Client: What surface of the target does this antibody Fv cover?

Consultant: It covers a patch of helices, strands and loops on a bacterial Rrf2 family transcriptional regulator, where exposed backbone lies among hydrophobic and charged side chains. The structures and binding effects, however plausible, are computed rather than measured.

Client: Here are the sequences, numbered sequentially along each chain rather than by an antibody scheme.

Target: MKISTKGRYALRVLMDVALHDNGDYISLKDISTRQDITIKYLEQIVSSLSKSGYLISMRGNNGGYRLAMEPKDCNIGEMLRAIEGNLNPVECVAGDTGIGCPLSNSCTTLPFWKGLDEVVNNYINSYTLQDLIDQN

Starting Fv: VH: QVELVQSGAEVKKPGESLKISCKGSGYTFTDFFIGWVRQAPGKGLEWMGIINPKNGLTRYSPSFQGQVTISADKSISTAYLQWSSLKASDTAMYYCARVDVEEYRWTIDYWGQGTLVTVSS VL: DIALTQPASVSGSPGQSITISCTGTSSNIGLNDDVSWYQQHPGKAPKLMIYEVSERPSGVSNRFSGSKSGNTASLTISGLQAEDEADYYCSSLGGYITKVVFGGGTKLTVL

I'm tempted to drop heavy-chain R105->G from the panel. Would I miss a better binder?

Consultant: No, drop it; predicted binding falls sharply. This CDR-H3 arginine hydrogen-bonds to the backbone of target S57 and rests against M58. Glycine has no side chain for either job, which may explain why the variant cannot be placed reliably.

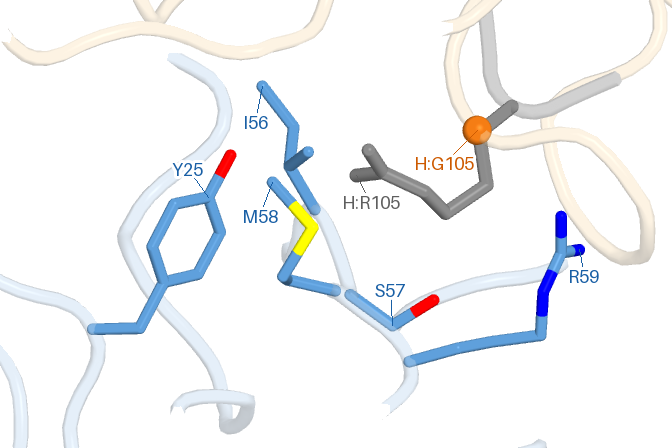
Heavy-chain R105->G overlaid on the parent's pose near target S57 and M58, with the old side chain gray, the new orange and the target blue. Each close-up shows one of several predicted models, with close polar atoms joined by dashes; only those that persist from model to model count as bonds in the text.

Client: Does heavy-chain N52->I make the binder stick better?

Consultant: No, it is predicted to bind worse. In CDR-H2, N52 hydrogen-bonds to the backbone of target K51 and S52. Isoleucine's nonpolar side chain cannot make those bonds, a likely reason the pose becomes uncertain.

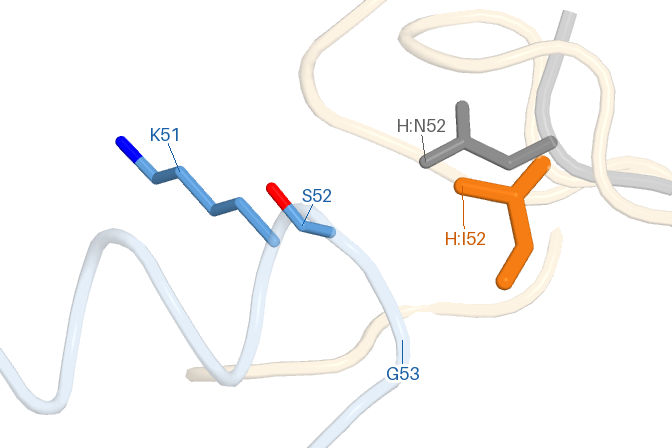
Heavy-chain N52->I beside target K51, S52 and G53.

Client: Would light-chain G95->K be a step backward?

Consultant: No, a large predicted step forward, and this becomes the parent for the next swap. The CDR-L3 glycine only grazes target I56, R66 and L67. With lysine, the backbones of light-chain K95 and G94 both hydrogen-bond to R66, although heavy-chain W106 loses its packing and light-chain K99 its salt bridge to target E70. Perhaps lysine favors a loop shape that fits this strand.

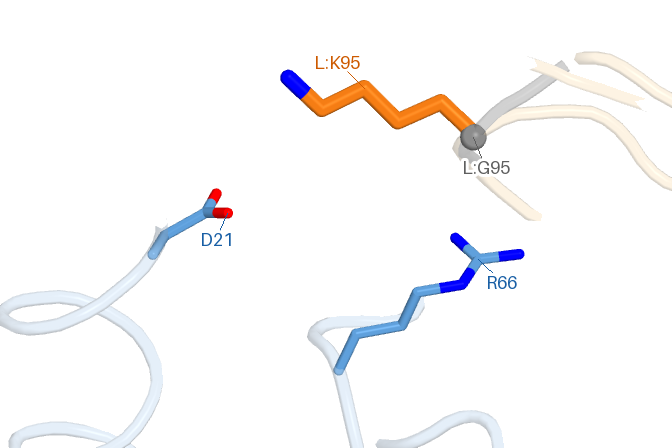
Light-chain G95->K with target D21 and R66.

Client: Is heavy-chain Y104->D / light-chain Y96->L worth pursuing?

Consultant: No, modelled binding is far worse. Light-chain Y96 lies against target A68, M69 and E70, while heavy-chain Y104 has no lasting contact. The variant has no dependable pose. Losing the Y96 ring could be responsible, but this trial cannot separate the swaps.

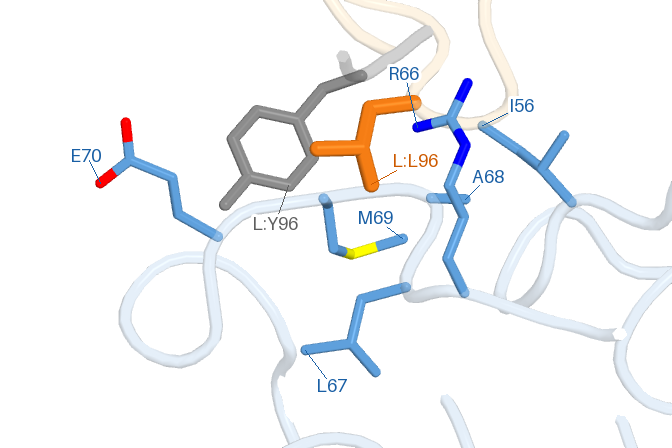
Light-chain Y96->L overlaid on the parent's pose near target A68, M69 and E70.

Client: Would skipping heavy-chain Y104->F mean missing a better binder?

Consultant: No, it is expected to bind about the same, so the parent stays. Neither ring steadily touches the target here, suggesting the hydroxyl contributes little in this parent.

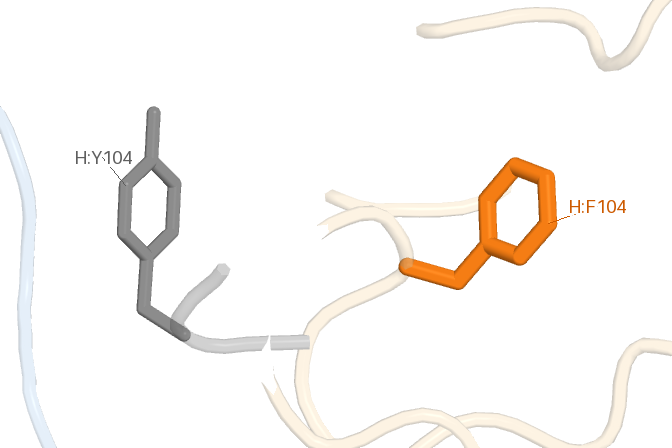
Heavy-chain Y104->F, with the parent overlaid on the variant's pose.

Client: Does light-chain K95->D tighten binding?

Consultant: No, it greatly weakens predicted binding. K95 bonds to target R66 through its backbone, yet aspartate leaves no convincing pose despite having the same backbone. Side-chain identity apparently matters, perhaps through charge or loop shape, though the contacts don't settle which.

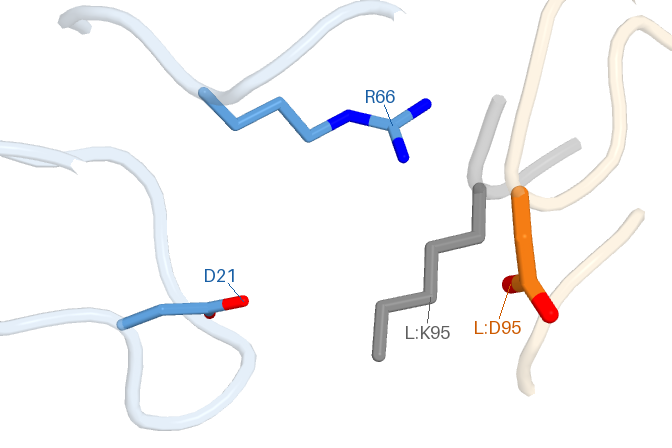
Light-chain K95->D with target D21 and R66.

Client: Would light-chain D33->M set the binder back?

Consultant: No, the prediction is more like standing still, and D33 stays. Either residue at this CDR-L1 position leans on target M58. Heavy-chain W106 regains contact with target I56, without evident benefit.

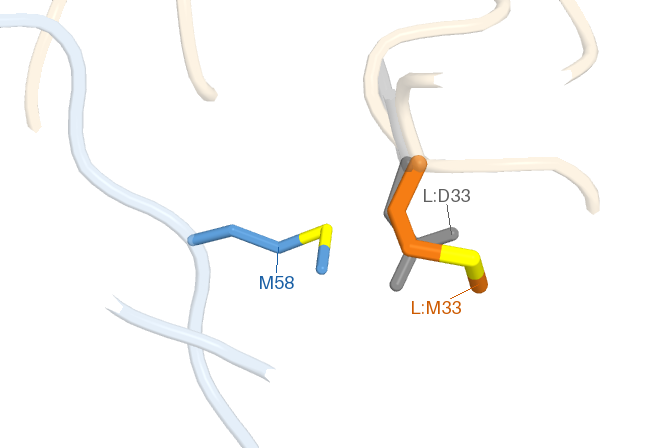
Light-chain D33->M beside target M58.

Client: Is light-chain G94->A worth following up?

Consultant: No, computed binding is worse. The backbone bond to target R66 survives, and heavy-chain W106 gains packing on target I56, so the contacts don't explain the decline. CDR-L3 may need glycine's conformational freedom here.

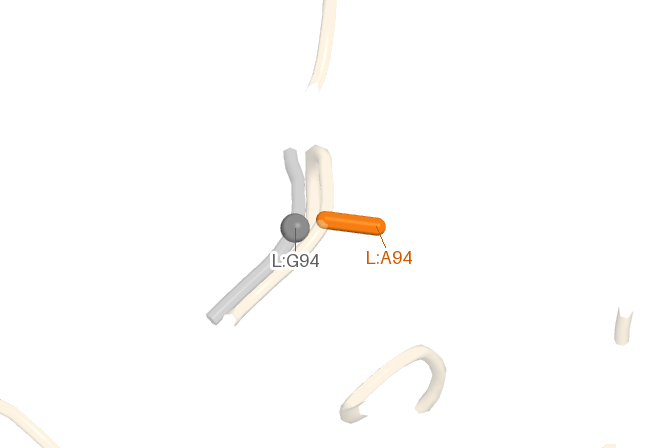
Light-chain G94->A in close-up.

Client: If I drop light-chain L93->E / Y96->H, do I lose a better binder?

Consultant: No, predicted binding declines steeply. In the parent, L93 covers target I56 and Y96 covers target A68 through E70; the variant's placement is unresolved. More polar side chains probably suit this largely hydrophobic surface poorly, though neither swap can be blamed alone.

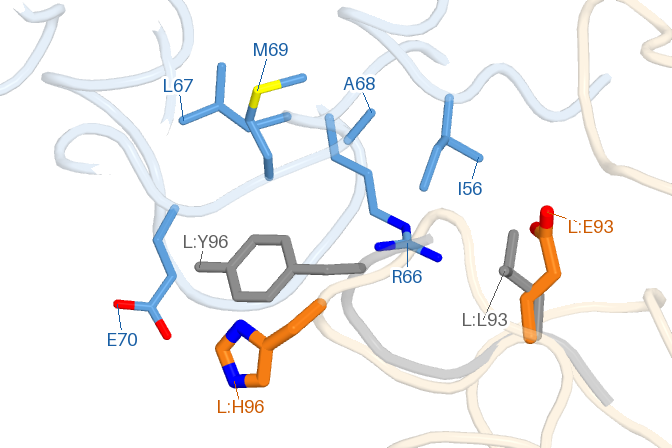
Light-chain L93->E / Y96->H overlaid on the parent's pose near target I56 and R66 through E70.

Client: What's your view of light-chain D34->Y: does it improve the grip?

Consultant: Yes, predicted binding improves, making this the parent. D34 in CDR-L1 pairs with target R66 in the starting design but has no stable contact by this stage. Tyrosine reaches target S57, packing against it and hydrogen-bonding to its backbone, which plausibly explains the gain. Light-chain N32 also meets target Y25, and heavy-chain W106 meets target I56.

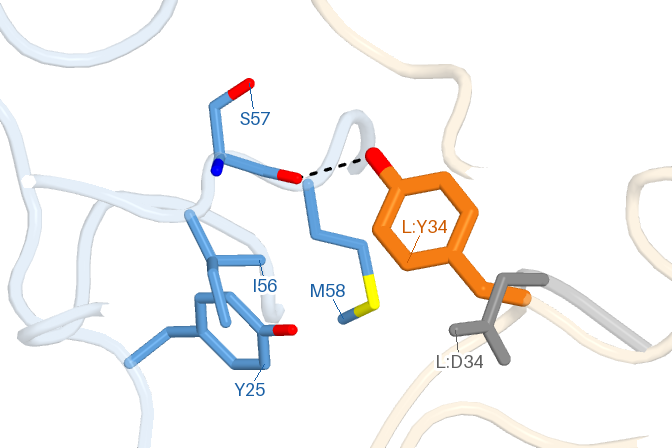
Light-chain D34->Y with target Y25, I56, S57 and M58.

Client: Would light-chain Y34->W be a backward move?

Consultant: Yes, modelled binding worsens. Tryptophan lies against target S57 and M58 but loses the backbone hydrogen bond, and heavy-chain R59 loses its salt bridge to target E78. New bonds from light-chain N32 to target Y25 and R66 apparently don't compensate. Tyrosine's hydroxyl seems more useful than extra bulk.

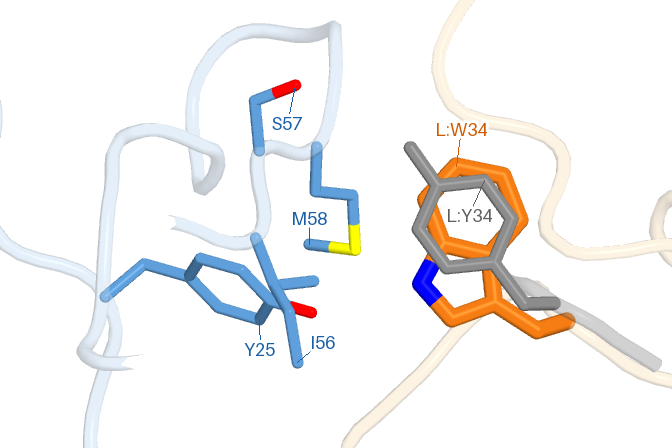
Light-chain Y34->W with target Y25, S57 and M58.

Client: Is the heavy-chain L57->D variant worth pursuing?

Consultant: No, it is expected to bind far worse. This CDR-H2 leucine nestles against target G53, Y54 and M69. Aspartate instead puts a negative charge near target E78. Heavy-chain N52 and N55 lose their bonds to target S52, and N55 leaves target A82. Repulsion and lost packing probably unsettle the loop.

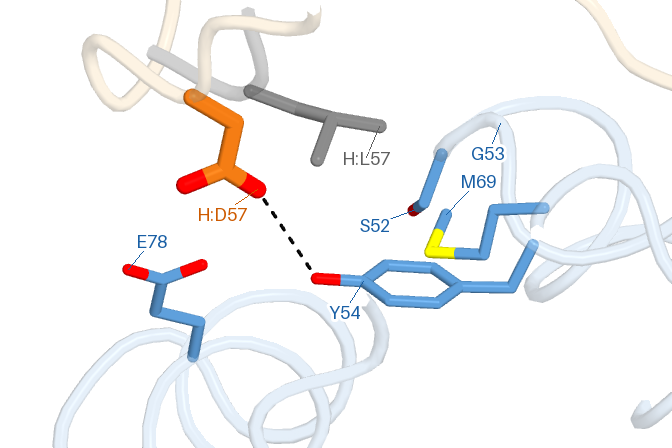
Heavy-chain L57->D among target G53, Y54, M69 and E78.

Client: Would leaving out light-chain K95->G / T98->D cost me a better binder?

Consultant: No, leave it out; computed binding drops heavily. Glycine loses the backbone bond and merely brushes target I56 and R66, while position 98 makes no consistent contact either way. Heavy-chain R59 also shifts its salt bridge from target E78 to D73. The result fits lysine's earlier advantage, but T98->D may contribute.

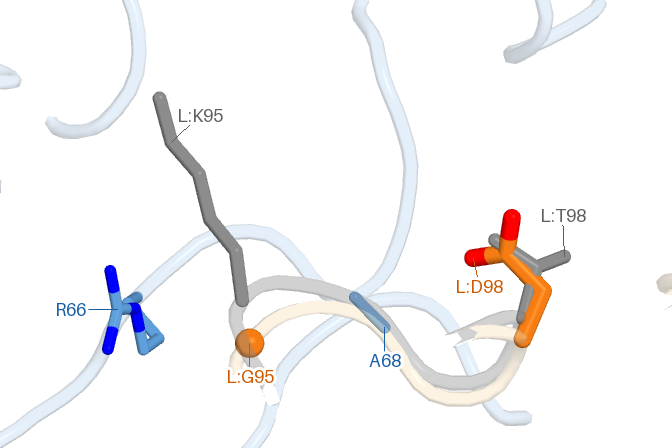
Light-chain K95->G / T98->D near target R66 and A68.

Client: Does light-chain Y96->F / T98->S help the binder stick?

Consultant: Yes, predicted binding improves, and both swaps enter the parent. Phenylalanine keeps tyrosine's contacts with target A68, M69 and E70, and serine, like threonine, has no steady partner. Elsewhere, heavy-chain E103 gains packing on target S47, and heavy-chain Y104 a hydrogen bond to target Y65. Against that, the salt bridge to target E78 goes, as does some packing on I56 and S57. The benefit may be indirect, and neither swap earns sole credit.

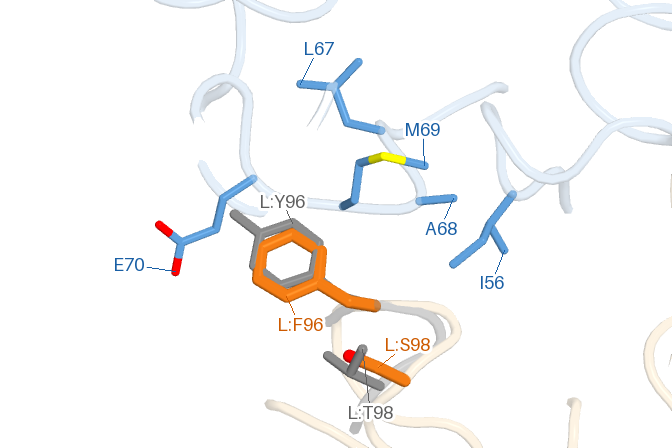
Light-chain Y96->F / T98->S near target A68, M69 and E70.

Client: Would heavy-chain E102->F lose ground?

Consultant: No, modelled binding roughly stands still, so the parent is kept. The CDR-H3 glutamate touches target K51, whereas phenylalanine finds no lasting partner, suggesting that contact matters little.

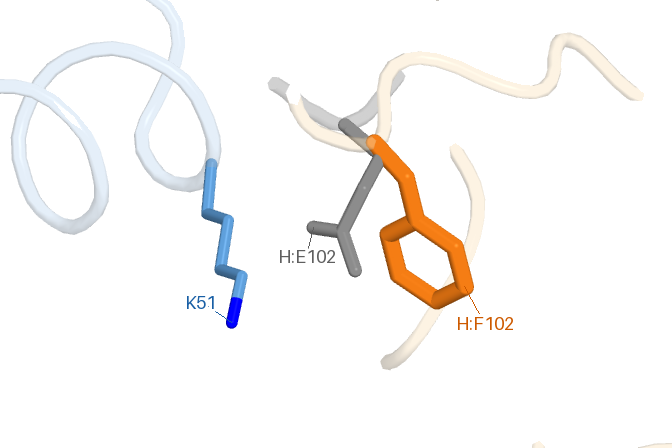
Heavy-chain E102->F near target K51.

Client: Which design comes out best overall?

Consultant: The one carrying light-chain D34->Y / G95->K / Y96->F / T98->S. It is predicted to bind far better than the start, with a confidently modelled interface.

Final Fv: VH: QVELVQSGAEVKKPGESLKISCKGSGYTFTDFFIGWVRQAPGKGLEWMGIINPKNGLTRYSPSFQGQVTISADKSISTAYLQWSSLKASDTAMYYCARVDVEEYRWTIDYWGQGTLVTVSS VL: DIALTQPASVSGSPGQSITISCTGTSSNIGLNDYVSWYQQHPGKAPKLMIYEVSERPSGVSNRFSGSKSGNTASLTISGLQAEDEADYYCSSLGKFISKVVFGGGTKLTVL

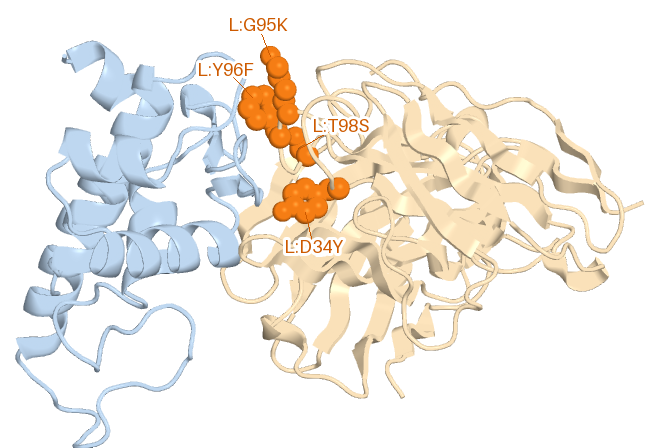
The final complex, with the target pale blue, the binder pale orange and side chains differing from the start as orange spheres.

Client: What does this target want from a binder?

Consultant: The predictions favor hydrogen bonds to exposed target backbone, flanked by hydrophobic packing. On the light chain, that means Y34 reaching target S57, lysine at 95 beside glycine at 94 near target R66, and probably leucine at 93 on target I56 and a phenyl ring at 96 over target A68 through E70.

On the heavy chain, they favor polar N52 at target S52 and hydrophobic L57 against target Y54 and M69. R105 is worth retaining, although in the final model heavy-chain Y104 occupies target S57 and M58 instead.

They argue against aspartate at heavy-chain 57 or light-chain 95, glycine at heavy-chain 105, isoleucine at heavy-chain 52, and enlarging light-chain G94 or Y34.